Q: The target is ribosomal RNA large subunit methyltransferase H: MRIIVLSVGRLRPPFSDDVQHYQRLLARHYRLQLIEVREDEAVAKRLPERAFVSRLDRGGRAYDSQEFARWLEERRMSGLDLCFVIGGPYGHGPGIEHVDHLLSFGPATLPHQLARVVLLEQIFRGHKILAGEPYHH

The starting binder is a nanobody: EVQLVESGGGVVQPGGSLRLSCAASGFTFSVRSMSWVRQAPGKGPEWVSRILYDESSKNYADSVKGRFTISRDNSKNTLYLQMNSLRPEDTALYYCARWGRKKQEFDSSSQGTLVTVSS

Where do they meet?

A: The site spans target strand residues such as Phe52 and His101, helix residues such as Trp71, Arg75 and Ile96, and loops bearing Glu49, Arg61 and Asp100. Numbering is sequential along each chain, with no antibody scheme. Every structure and binding effect here is computed, not measured.

Q: Binder Ser33 hydrogen bonds to the backbone of target Val99. Does changing serine 33 to alanine damage binding?

A: It doesn't; predicted binding improves, and this mutant becomes the template for further replacements. The Ala33 backbone hydrogen bonds to target Asp100. Binder Trp99 gains a bond to the target's Ile96 backbone, while binder Lys102 loses its salt bridge to target Glu49. A methyl group may let the main chains settle together more comfortably.

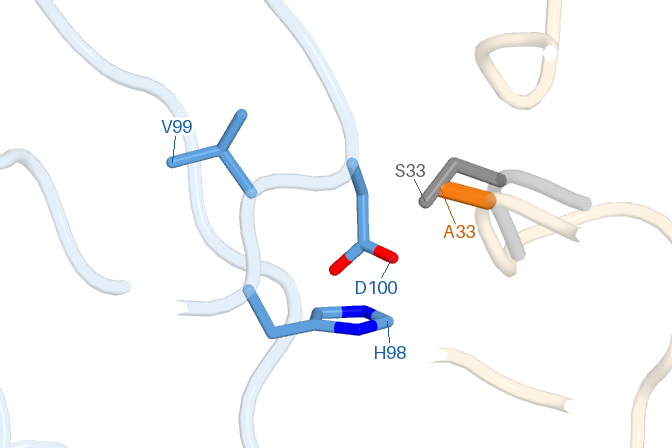
Serine 33 (gray) to alanine (orange), with target His98, Val99 and Asp100 in blue. Here and below, any dashes link polar atoms that lie close in one sampled model; the text follows the consensus of the predictions, so the two can differ.

Q: Binder Tyr53 rests against target Phe52, Arg75 and His101, hydrogen bonds to Trp71 and Arg75, and pairs backbones with Asp100. Which way does tyrosine 53 to valine shift affinity?

A: Downward; predicted affinity drops sharply. No reliable binding arrangement emerges. Valine presumably lacks the reach and hydroxyl this patch needs.

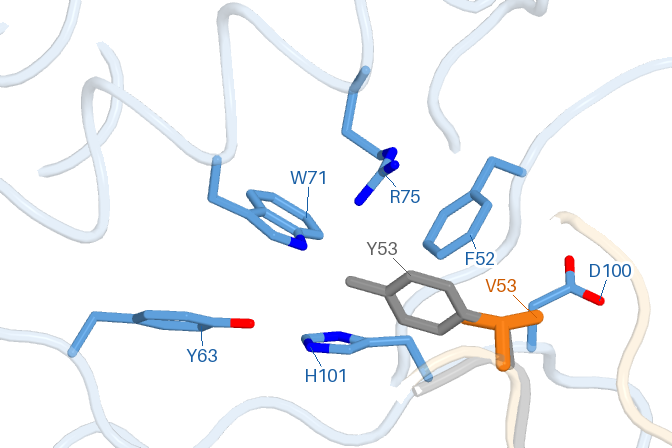
Tyrosine 53 to valine, with target Phe52, Trp71, Arg75 and His101.

Q: Binder Trp99 lies against target His98 and hydrogen bonds with it and Ile96. Would tryptophan 99 to proline be a step backward?

A: No, more like standing still in the predictions, so the template stays. Proline loses those bonds but still touches His98, suggesting the large ring is dispensable.

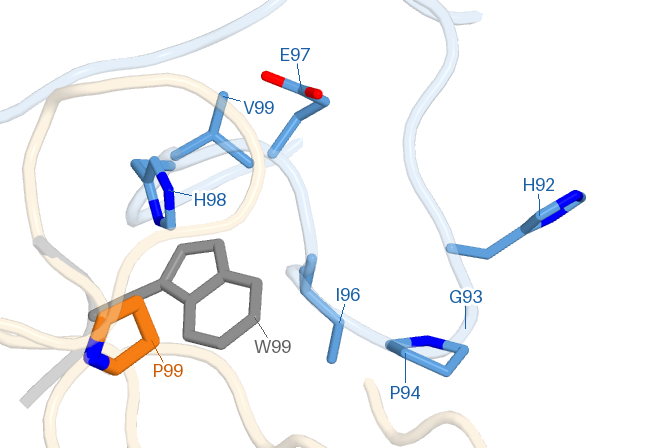
Tryptophan 99 to proline, with target Ile96, Glu97 and His98.

Q: Binder Gly100 only grazes target His98. Is the glycine 100 to lysine mutant a weaker or stronger partner?

A: Much weaker, by prediction, and it cannot be placed with confidence. A long, charged side chain may not fit this loop's bound shape.

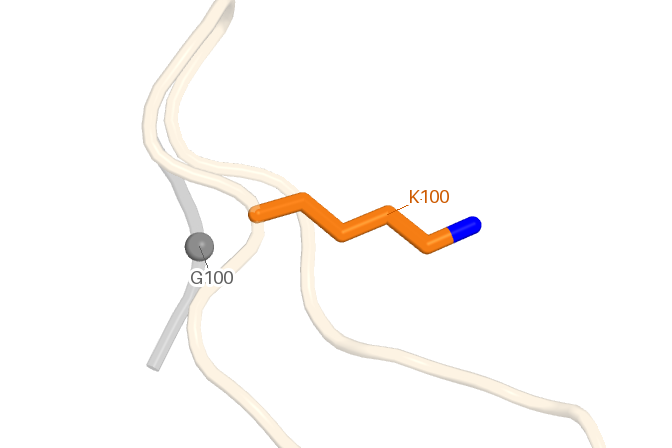
Glycine 100 to lysine, with no target residue near enough to draw.

Q: Binder Asp54 forms a salt bridge with target Arg61. Would the nanobody bind better or worse after aspartate 54 to glutamate?

A: Far worse, as modelled, with no dependable docking. The charge is unchanged, so the extra length probably spoils the fit.

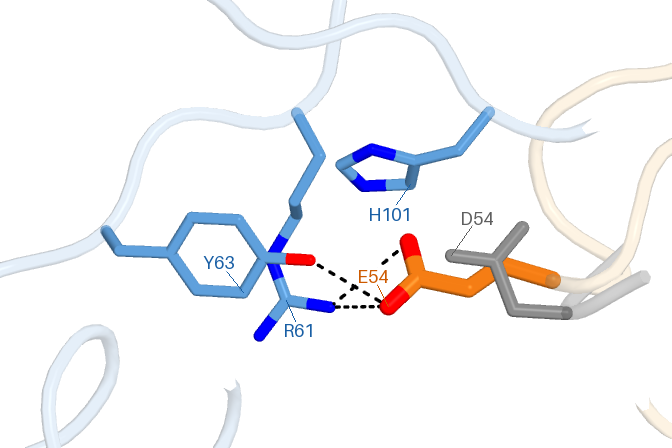
Aspartate 54 to glutamate, with target Arg61, Tyr63 and His101.

Q: Binder Leu52 nestles against target Val99, Asp100, His101 and Leu102. Is the leucine 52 to glutamine mutant going to bind worse?

A: Yes, it is predicted to be much worse, and its placement is uncertain. Burying a polar amide in place of a hydrophobic side chain is probably costly.

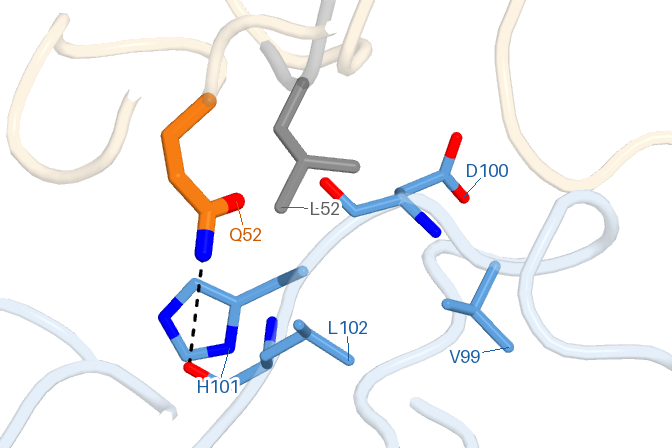
Leucine 52 to glutamine, with target Val99 through Leu102.

Q: Binder Arg32 makes a salt bridge with target Asp100 and a hydrogen bond to the Ala51 backbone. Does arginine 32 to serine damage binding?

A: It does; predicted binding suffers badly, and no trustworthy complex results. Short, neutral serine likely cannot replace either interaction.

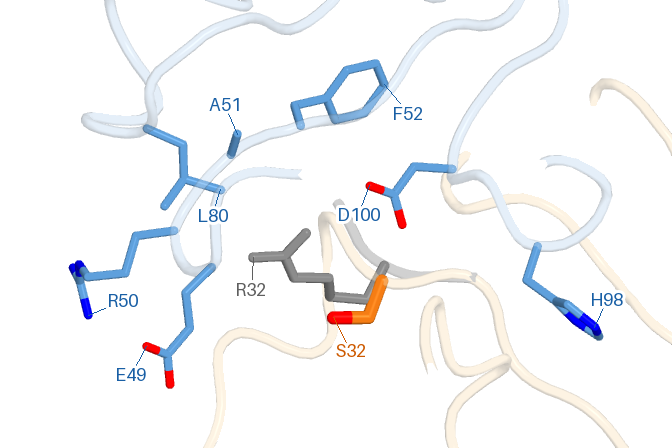
Arginine 32 to serine, with target Glu49, Ala51 and Asp100.

Q: Binder Gly100 still just brushes target His98. Which way does glycine 100 to serine shift affinity?

A: Upward; predicted affinity rises greatly, and this becomes the template. Serine itself only skims target Glu49. However, binder Arg101 gains a hydrogen bond to the target's His98 backbone, and binder Lys102 meets Glu49 through packing and a backbone hydrogen bond, though binder Trp99 loses its bond to target Ile96. Serine may steady a useful loop shape while being small enough to fit where lysine apparently cannot.

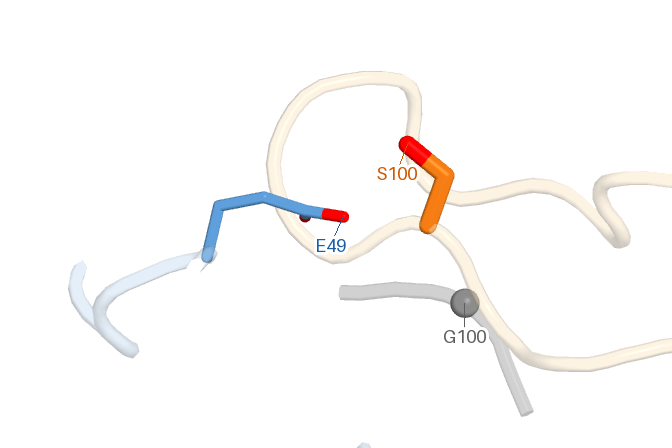
Glycine 100 to serine, with target Glu49.

Q: Binder Phe106 has no consistent target contact. Would phenylalanine 106 to methionine be a step backward?

A: Yes, predicted binding worsens greatly, with no reliable placement. The contacts don't explain it; perhaps the ring supports the binding loop.

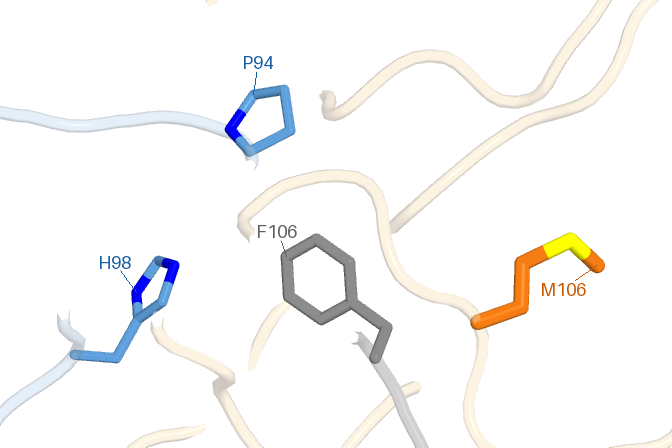
Phenylalanine 106 to methionine, overlaid on the earlier design's pose, with target Pro94 and His98.

Q: Binder Gln104 touches target Ala44 and hydrogen bonds to its backbone. Is the glutamine 104 to valine mutant a weaker or stronger partner?

A: Far weaker, the prediction suggests. Valine makes no lasting contact, binder Arg101 loses its bond to target Ala51, and binder Lys102 lets go of target Glu49. Glutamine's long polar side chain may anchor the whole loop.

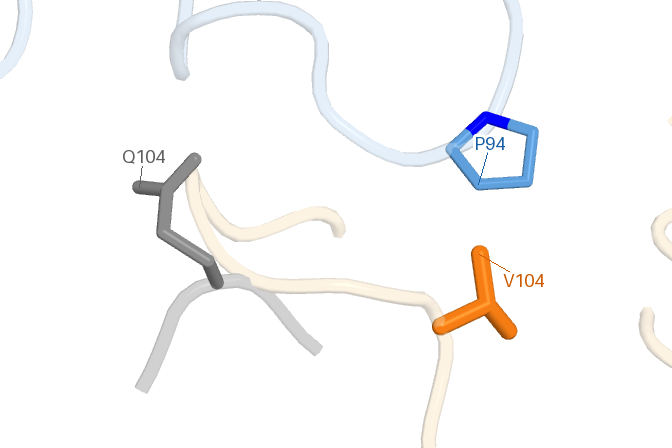
Glutamine 104 to valine, with the old binder overlaid on the new pose and target Pro94 shown.

Q: Binder Tyr53 combines packing around target Phe52 with bonds to Trp71, Arg75 and Asp100. Would binding be better or worse after tyrosine 53 to leucine?

A: Much worse, as computed. Leucine still meets target Phe52 and His101 but loses the hydrogen bonds and the Arg75 contact, and binder Lys102 stops packing against target Glu49. As with valine, hydrophobicity alone seems insufficient.

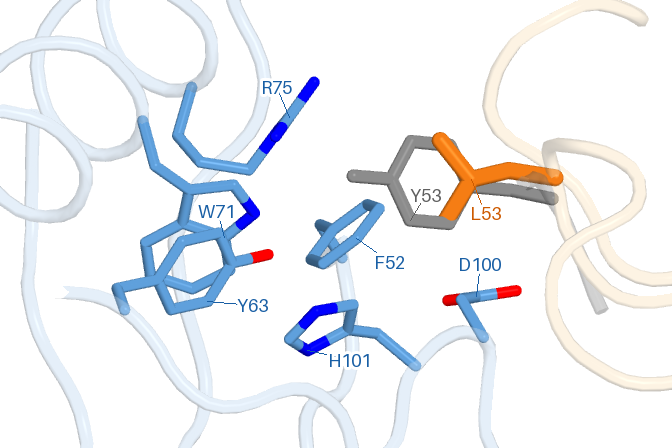
Tyrosine 53 to leucine, with target Phe52, Trp71, Arg75 and His101.

Q: Binder Arg50 has no stable partner on the target. Is the arginine 50 to tyrosine mutant going to bind worse?

A: Yes, it is expected to. Tyrosine does reach target Ile96, but its rigid ring may be too bulky to sit well there.

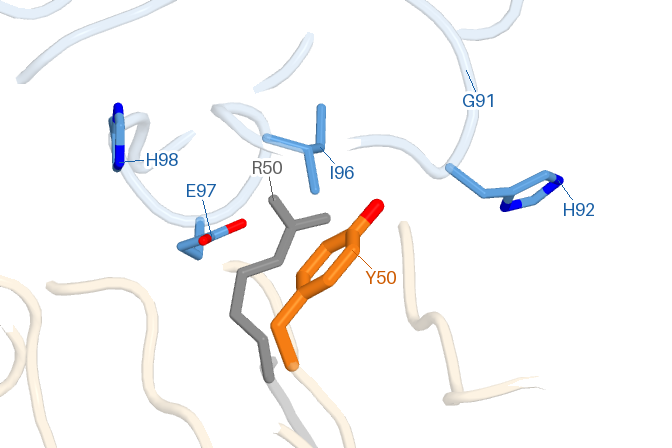
Arginine 50 to tyrosine, with target His92, Ile96 and Glu97.

Q: Binder Lys102 leans on target Glu49 and hydrogen bonds to it through its own backbone. Does lysine 102 to arginine damage binding?

A: It doesn't; predicted binding is stable, and the template keeps lysine. The packing goes but the backbone bond remains, which may be why either positive residue serves.

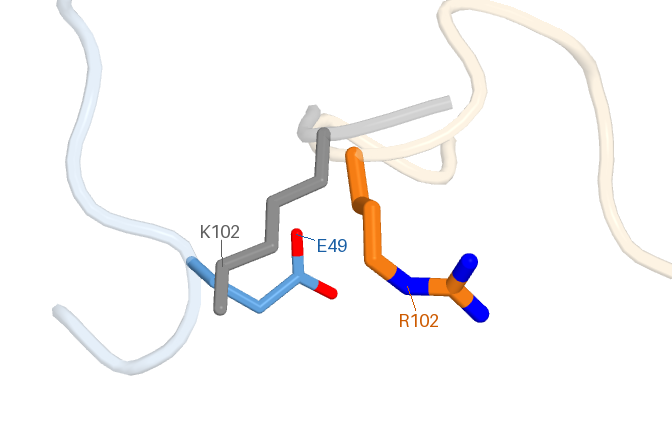
Lysine 102 to arginine, with target Glu49.

Q: With binder Phe106 lacking a steady contact, which way does phenylalanine 106 to tyrosine shift affinity?

A: Neither way; predicted affinity is about unchanged, so phenylalanine stays. Tyrosine adds a hydrogen bond to target Glu97, but given the methionine result, the aromatic ring seems to be what matters.

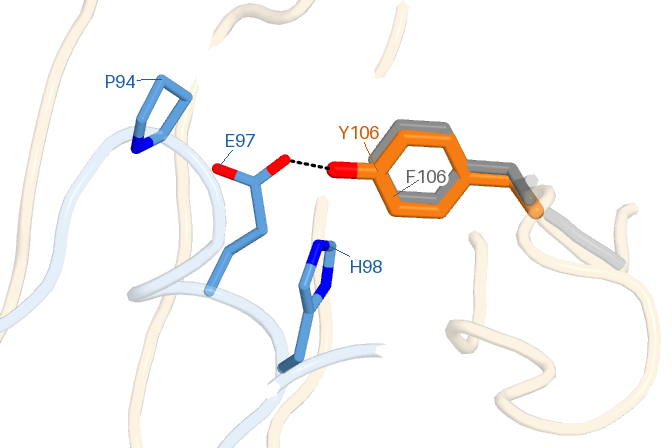
Phenylalanine 106 to tyrosine, with target Pro94, Glu97 and His98.

Q: Binder Arg50 still holds nothing firmly on the target. Would arginine 50 to glutamate be a step backward?

A: No, the prediction hardly moves, and the template is unchanged. Glutamate packs against target Ile96 and Glu97 and hydrogen bonds to the latter's backbone, but repulsion from Glu97's negative charge may cancel the gain.

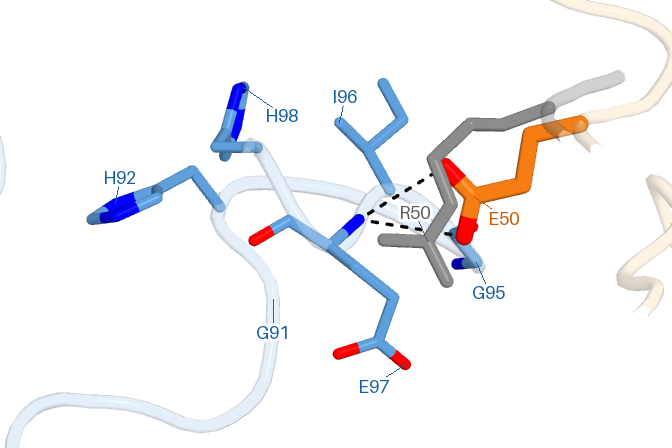
Arginine 50 to glutamate, with target Ile96, Glu97 and His98.

Q: At that same unengaged position, would binding be better or worse after arginine 50 to threonine?

A: Better, as modelled, and this becomes the template. Threonine sits against target Ile96 and Glu97, and binder Leu52 and Asn59 now reach Ile96 too, although binder Lys102 no longer packs against target Glu49. A small, neutral residue probably lets the surfaces close without tyrosine's bulk or glutamate's repulsion.

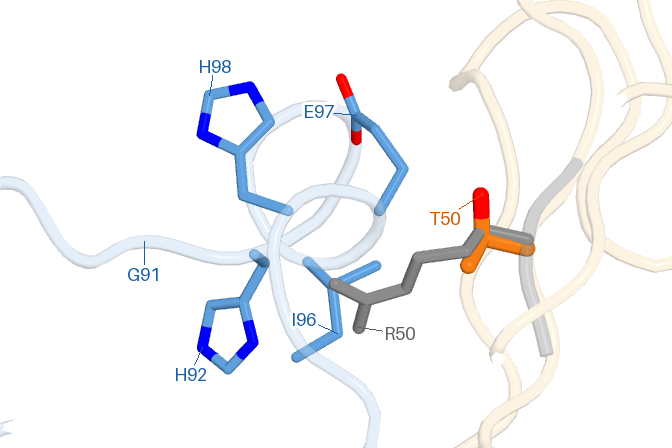
Arginine 50 to threonine, with target His92, Ile96 and Glu97.

Q: Which design comes out best overall?

A: The one combining serine 33 to alanine, glycine 100 to serine and arginine 50 to threonine, predicted to bind far better than the start: EVQLVESGGGVVQPGGSLRLSCAASGFTFSVRAMSWVRQAPGKGPEWVSTILYDESSKNYADSVKGRFTISRDNSKNTLYLQMNSLRPEDTALYYCARWSRKKQEFDSSSQGTLVTVSS

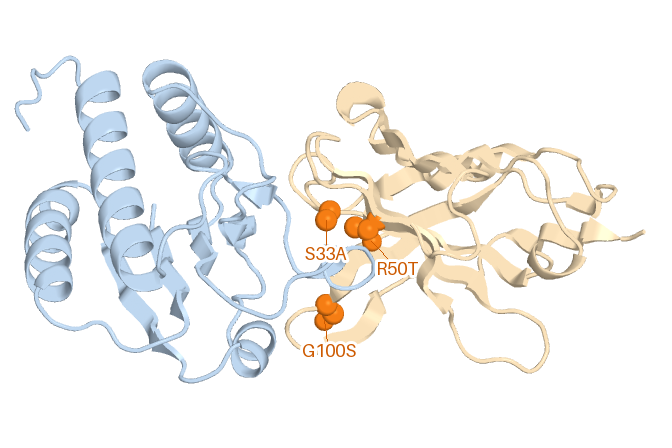
The final complex, with the target pale blue, the binder pale orange and side chains differing from the start as orange spheres.

Q: What does this target want from a binder?

A: The predictions favor hydrophobic Leu52 against the target's Val99 to Leu102 stretch, and Tyr53 supplying both a ring for target Phe52 and hydrogen bonds to Trp71 and Arg75. Around them, binder Arg32 and Arg101 pair with target Asp100, and binder Gln104 holds target Ala44. Binder position 54 prefers aspartate to glutamate, although its salt bridge is not among the final contacts.

They also favor small, neutral residues at binder positions 33, 50 and 100, namely alanine, threonine and serine, and an aromatic ring at 106. Position 99 tolerates proline, and 102 tolerates arginine. They argue against shortening Arg32 or Gln104, making Leu52 polar, trading Tyr53 for an aliphatic residue, or placing tyrosine at 50 or lysine at 100.